The starting design is an 88-residue minibinder that sits against a PEGA domain-containing protein from a Chloroflexota bacterium, pairing two of its strands with strands of the target.

Target: MPSNAVVVVGLTSPGATVTINDRIVKILEDGGFQAEAFLVPGRNLIRVRATDSQGNQEETELTVISLALPPQQFTLLVIEPADQSRVFDSSVRLIGRTNPESVLQVNGVGIPVDPLLGIFSTEIALVPGPNVINVKATARDGREINKVIAVIRR

Starting design: MEEFRDRPPILILIERSKGGPIPLEIFLAILPNQLLEIEHRPKGGSTIRISIENSPDVALVRVRRDDGERVYVVRRRDPRFRVFSFEF

Predicted starting complex, target first:
Amino acid sequence: MPSNAVVVVGLTSPGATVTINDRIVKILEDGGFQAEAFLVPGRNLIRVRATDSQGNQEETELTVISLALPPQQFTLLVIEPADQSRVFDSSVRLIGRTNPESVLQVNGVGIPVDPLLGIFSTEIALVPGPNVINVKATARDGREINKVIAVIRR
Amino acid sequence: MEEFRDRPPILILIERSKGGPIPLEIFLAILPNQLLEIEHRPKGGSTIRISIENSPDVALVRVRRDDGERVYVVRRRDPRFRVFSFEF
């Protein structure tokens, strides 16, 4: 799917007319509708209007910003698990974000990084008691960021 | 959305009308590999900014308000539960 569109999905009164940016879209018998809204880089205004047979209207307007900006600085963020978290399971999911094209290692093991968004995710096996998770991101120019997370398996 | 069976979009509830003359409920479906920001001002409320980083395995939804920021992690294992809702 091209990254230059979002799909507007909605529900209104059966029999209403729905427009998105003044373009009439198909509406189903139950009042549901779905249509692509194409995006240009930057700000895109999307106005959705529903009008019934009596002329009553309801409207929503929102701005979608298509982000194409490169990362401005080298970062490493560990979203999950929280440092010092306590869990019962024999494993925990490690989720985070760094710059695309970075090399990411978790306890020395390379983990794929999403080449567009920089998101990474992996499962870490835990031993009973304290576990240390070392997360290291290395940029193309050799800069490194290290994060250390402790997880206690109960 | 037949072509998203293995990487479904994230549906973000944007607006649910209250007390208006007709109902209008709107979601945006955020497609795989999209990086978007949505700016929305609900009626009677402050502007909300929602940043979505929708990768094949995980989506990060960052909701910014005047009083702070929350980050939500959305997993892809069960498509029936991939509708993200937050309170305005």
């Amino acid at each position: 799917m091209p990254s230059n569109a979002v799909v507007v999905v909605g529900l209104t009164s059966p029999g209403a007319t729905v427009t998105i940016n003044d373009r009439i879209v198909k509406i189903l018998e139950d009042g549901g509708f779905q249509a692509e809204a194409f995006l240009v880089p930057g700000r895109n205004l999307i106005r959705v209007r529903a009008t019934d047979s009596q002329g009553n209207q309801e409207e929503t307007e929102l701005t979608v910003i298509s982000l194409a900006l490169p990362p401005q600085q080298f970062t490493l963020l560990v979203i999950e698990p929280a440092d010092q978290s306590r869990v019962f399971d024999s494993s925990v999911r490690l989720i985070g974000r760094t710059n695309p094209e970075s090399v990411l290692q978790v306890n020395g093991v390379g983990i794929p990084v999403d080449p567009l968004l920089g998101i990474f995710s992996t499962e870490i096996a835990l031993v009973p008691g304290p576990n240390v998770i070392n997360v290291k991101a290395t940029a193309r120019d050799g800069r490194e960021i290290n994060k250390v997370i402790a997880v206690i398996r109960r | 959305m037949e072509e998203f069976r293995d990487r479904p979009p994230i549906l973000i509830l944007i607006e649910r009308s209250k007390g208006g003359p007709i109902p209008l409920e709107i979601f945006l479906a955020i497609l795989p590999n999209q990086l978007l920001e949505i700016e929305h001002r609900p009626k009677g409320g402050s502007t909300i900014r929602i940043s979505i980083e929708n990768s094949p395995d995980v989506a990060l939804v960052r909701v910014r308000r005047d009083d702070g920021e929350r980050v939500y992690v959305v997993r892809r294992r069960d498509p029936r539960f991939r509708v993200f809702s937050f309170e305005f």

Binder strand 2 makes backbone hydrogen bonds with target V7, V9 and L11, and strand 3 does so with target T63 and I65. Below, residues belong to the binder unless labelled as the target's. All structures and binding effects come from computation, not measurement. Each variant is compared with the parent sequence, the best design so far.

## Variant 1

The edits are E25Q, I30F and E37D. E25 and E37 pair with target L11 and I65, respectively, while I30 grazes target V6. The variant is predicted to diminish binding. Both backbone pairings survive and F30 finds no steady partner, so the contacts offer little explanation.

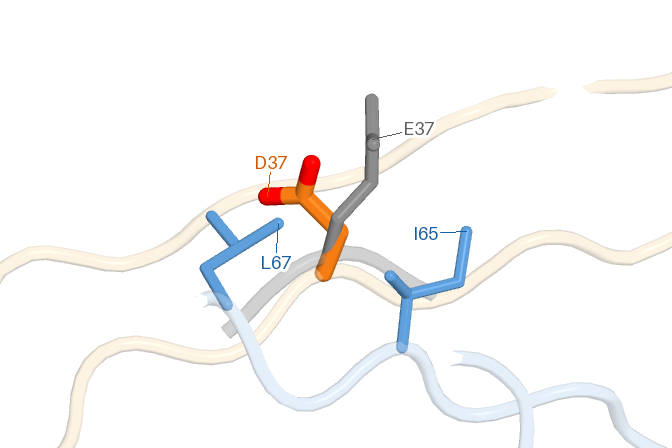
E37D beside target I65 and L67, with the old side chain gray, the new one orange and target residues blue. Here and below, any dashes link polar atoms that lie close in one sampled model; the text goes by what most predictions agree on, which may be fewer bonds.

## Variant 2

Here M1E, I14M, E15R and E37L come together. M1 has no steady contact, I14 touches target L62, E15 target T60, and E37 target I65 and L67. Together they are predicted to diminish binding. R15 gains a salt bridge to target E58, but K43 loses its own, and L37 lets go of target L67. The new charge pair may merely replace an old one.

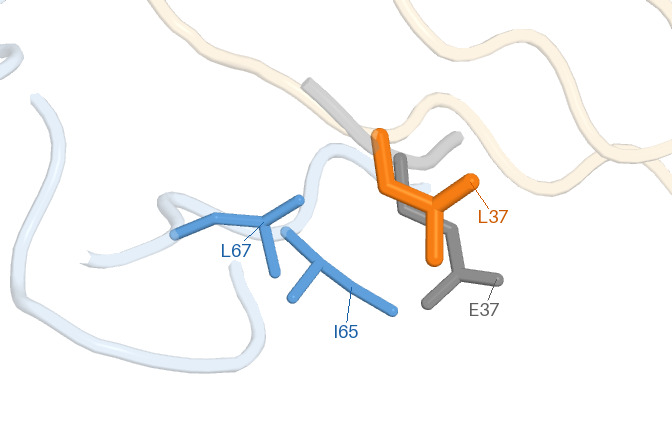
E37L with target I65 and L67.

## Variant 3

This variant combines S17R, G19D, A29R and L35R. S17 rests on target E58, A29 pairs with target V7, L35 touches target L67, and G19 is free. The combination is predicted to boost binding and becomes the parent sequence.

R17 forms a salt bridge with target E58, R29 hydrogen-bonds to target Q34, and R35 bonds to the backbone of target L67 and A68, despite lying near positive target R97. D19 stays free. Arginine probably suits these sites because its long stem can pack while its tip reaches polar partners, though no edit is tested alone.

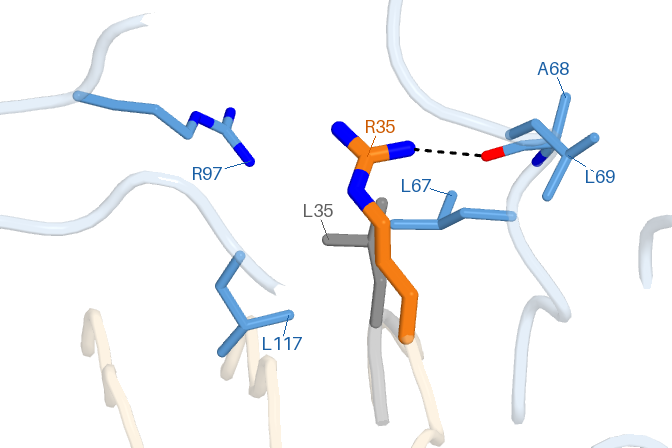
L35R with target L67, A68, L69, R97 and L117.

## Variant 4

The edits F27M, E37Q, V58S and R75V alter residues that contact target V9, I65, D114 and S121, respectively. Predicted binding is essentially unchanged, and the parent sequence stays. M27 and Q37 keep their backbone bonds and pack against the target strands, perhaps offsetting the contacts lost at 58 and 75.

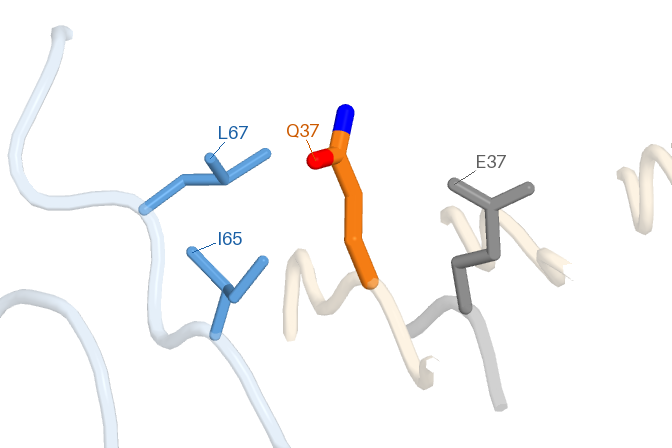
E37Q with target I65 and L67.

## Variant 5

P21H and I22Q, in a loop, accompany R29S. P21 touches target N56, I22 lies across target A50, T51, D52, Q57 and E58, and R29 reaches target V7, V9 and Q34. These edits are predicted to diminish binding. Q22 gains hydrogen bonds to target T12 and S13 but leaves target T51 and D52, while S29 retains only target V7. Lost packing may outweigh the added polar bonds.

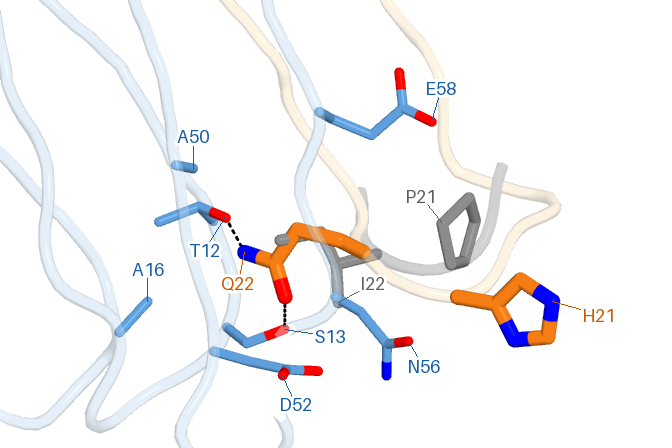
I22Q and P21H near target T12, S13, A50, D52, N56 and E58.

## Variant 6

The edits are L13G, L36V and V71D. L13 has no steady target contact, L36 covers target V64 and S66, and V71 contacts target I79 and R93. The set is predicted to diminish binding. The shorter V36 reaches only target V64, and D71 disengages. Glycine, being flexible, could also destabilize strand 1.

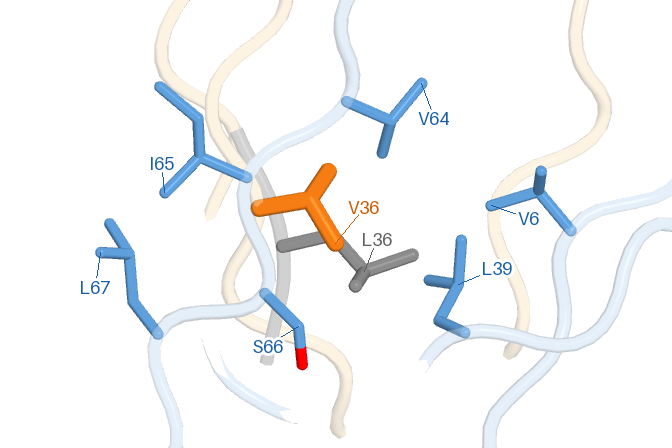
L36V among target V6, L39, V64, I65, S66 and L67.

## Variant 7

This variant carries N33D, L36H, E39T and V73P. In the parent sequence, N33 touches target L116, L36 target V64 and S66, and V73 target I95; E39 forms a salt bridge with target R43. The change is predicted to diminish binding. H36 trades its partners for target V6, the salt bridge disappears, and D33 and P73 lose contact. Proline lacks a backbone NH and may also disturb strand 6.

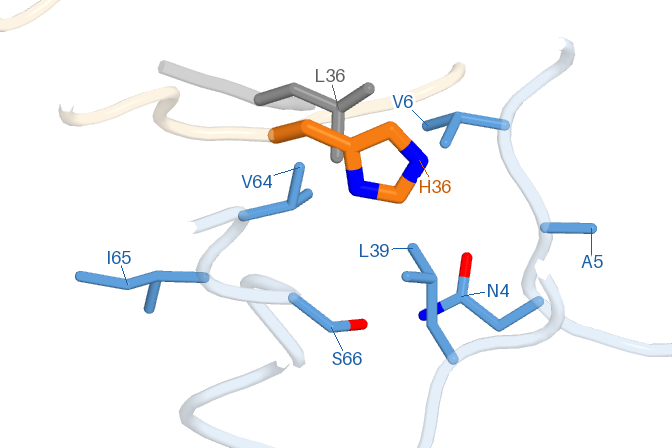
L36H near target V6, V64 and S66.

## Variant 8

P23E, E53Y and L60F replace a residue backbone-bonded to target T12, one salt-bridged to target R97, and one resting on target I119. Binding is predicted to hold about level, so the edits are not kept. E23 adds bonds to target S13, Y53 moves onto target L69 and P70, and F60 disengages. Gains and losses plausibly cancel.

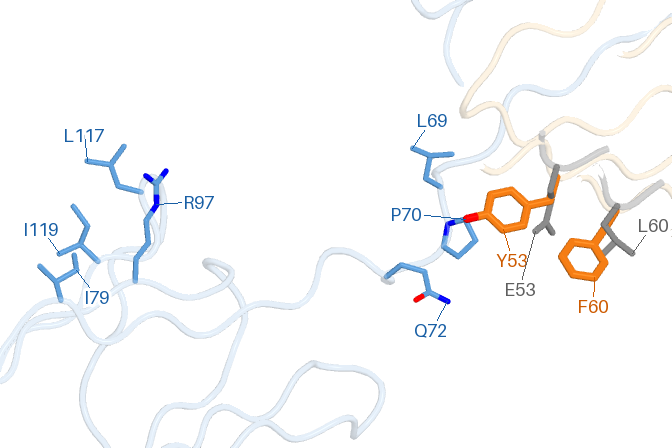
E53Y and L60F near target L69, P70, R97 and I119.

## Variant 9

The edits are I22V, P23V, L31R and E39L. I22 and P23 sit at target A50 and T12, L31 brushes target A5, and E39 pairs with target T63 and R43. Little change in binding is predicted, and the parent sequence stands. V22 preserves most of the packing, V23 adds a bond to target S13, and R31 forms a salt bridge with target E36. L39 lies on target T63 and I65 without the bridge to target R43, suggesting that this bridge is replaceable.

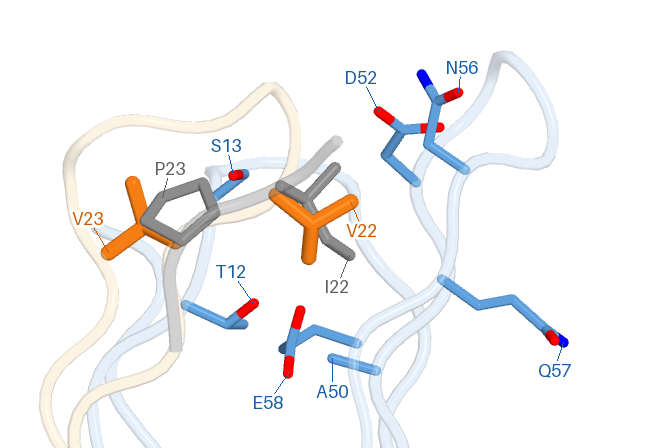
I22V and P23V near target T12, S13, A50, D52 and N56.

## Variant 10

Here L11V, P21H, L28F and R62K are combined. L11 touches target V9, P21 target N56, and L28 target V8 and L62, while R62 lies near like-charged target R97. The variant is predicted to diminish binding. F28 contacts more residues, adding target V6, I46 and V64, but V11 loses its partner. The ring may crowd the site, although P21H, shared with variant 5, is also a suspect.

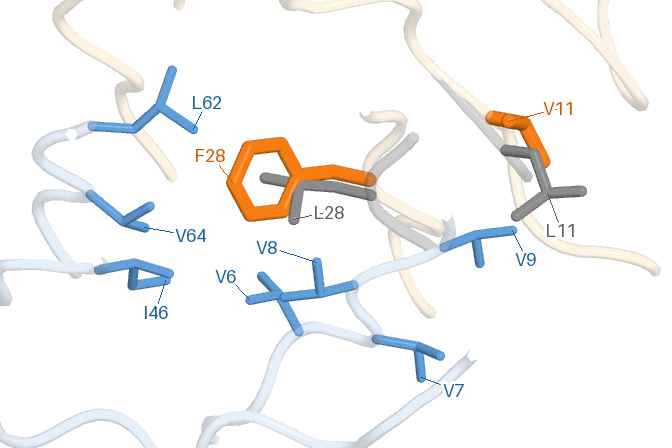
L28F and L11V near target V6, V8, V9, I46, L62 and V64.

## Variant 11

The edits are E15Y, R17Y, I22S and Q34F. E15 touches target T60, R17 bridges to target E58, I22 covers the patch around target A50, and Q34 bonds to the backbone of target A5. They are predicted to diminish binding sharply. Y17 cannot keep the salt bridge, S22 leaves target A50, and F34 exchanges its hydrogen bond for packing. New hydrogen bonds from Y15 and S22 apparently fail to compensate.

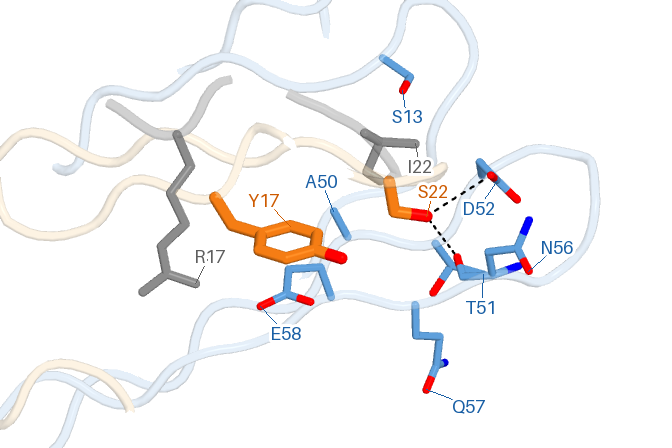
I22S and R17Y near target A50, D52, N56 and E58.

## Variant 12

This variant brings I14L, I22V and S55R. I14 only grazes target L62, I22 covers the target A50 patch, and S55 contacts target D114, L116 and L117. The trio is predicted to boost binding and is carried forward as the parent sequence.

L14 now packs against target L62, and V22 keeps the loop seated. R55 lies along target L69 and Q72 and bonds to the backbone of target P70. Elsewhere, D6 gains a salt bridge to target R140. Since I22V also appears in the neutral variant 9, the other two edits are likelier contributors, but neither is isolated.

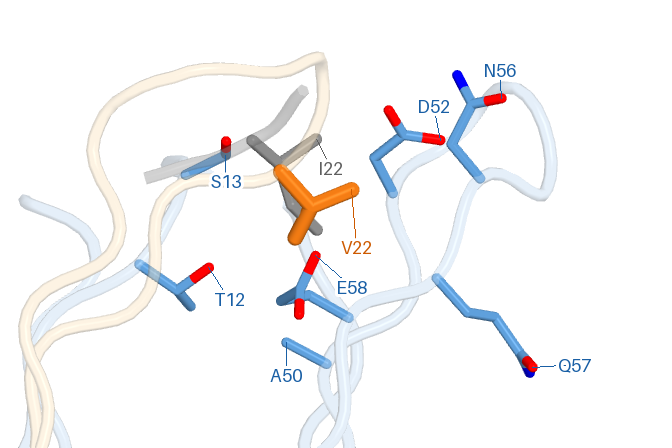
I22V near target A50, D52, N56, Q57 and E58.

## Variant 13

The edits are N33Q, R35V and P56D. N33 and P56 lightly touch target L69 and R140, respectively, whereas R35 runs along target L67, A68 and L69. The result is predicted to diminish binding greatly. V35 keeps only target L67, Q33 and D56 make no steady contact, and the D6 salt bridge is lost. Shortening residue 35 is a plausible cause.

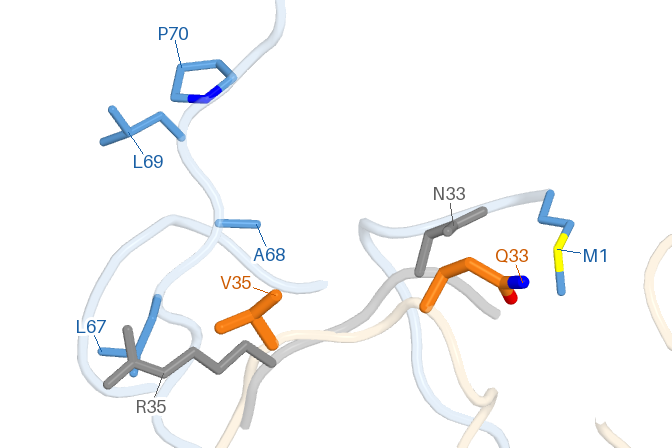
R35V and N33Q near target L67, A68, L69 and P70.

## Variant 14

L28Y, E37K and R75Q come together. L28 rests on target V6, V8 and L62, E37 on target I65 and L67, and R75 skims target P100 and L116. This combination is predicted to diminish binding substantially. Y28 and K37 keep their partners, yet the D6 salt bridge and the backbone pairing of R35 with target L67 disappear. As with F28, an aromatic ring may fit this hydrophobic site poorly, though the charge reversal at 37 could also matter.

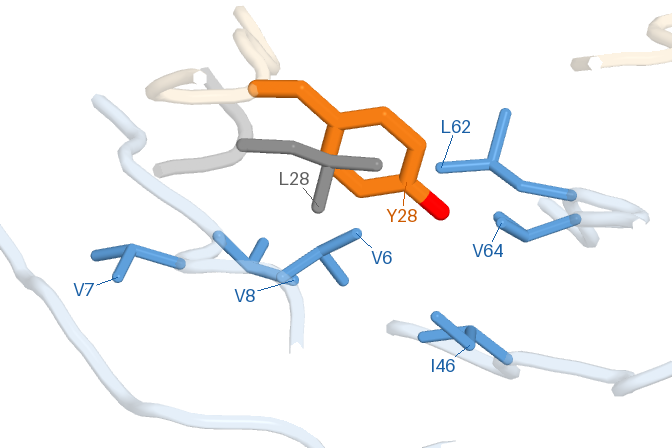
L28Y among target V6, V7, V8, I46, L62 and V64.

## Variant 15

The edits are E39F, E53R and D57N, at residues contacting target T63, L69 and E101, respectively. They are predicted to diminish binding. All three keep those partners, and F39 adds packing on target T63 and I65. R17 loses a bond to target T60 and L28 leaves target V6, but the contacts do not reveal which edit is responsible.

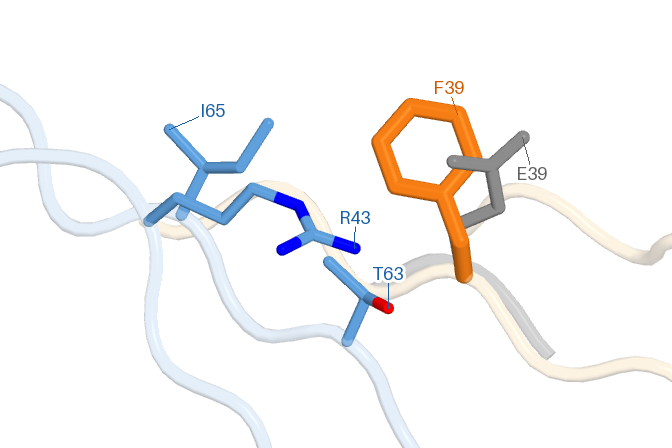
E39F with target R43, T63 and I65.

## What this target wants

The best design is variant 12, carrying I14L, S17R, G19D, I22V, A29R, L35R and S55R. It is predicted to bind far better than the start, with a confidently modelled interface.

Final design: MEEFRDRPPILILLERRKDGPVPLEIFLRILPNQRLEIEHRPKGGSTIRISIENRPDVALVRVRRDDGERVYVVRRRDPRFRVFSFEF

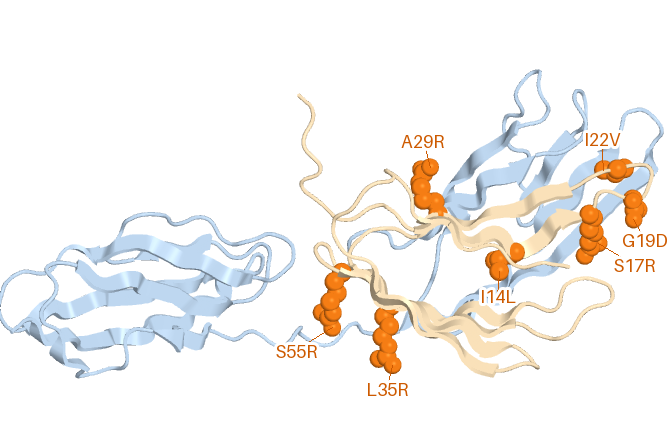
The final complex, with the target pale blue, the binder pale orange and side chains that differ from the start as orange spheres.

The predictions favor two paired strand edges: binder 25, 27 and 29 against target L11, V9 and V7, and binder 35, 37 and 39 against target L67, I65 and T63. They favor aliphatic side chains for packing, with leucine at 14, 28 and 36 and valine or isoleucine at 22. Arginine suits 17, opposite acidic target E58, and 29, 35 and 55, where it combines packing with hydrogen bonds. Glutamate or glutamine appears acceptable at 37.

The predictions disfavor variants with aromatics at 28, polar residues at 22, histidine at 21, valine or histidine at 36, or replacements for those arginines at 17, 29 and 35. Because edits always come in groups, these preferences remain inferences.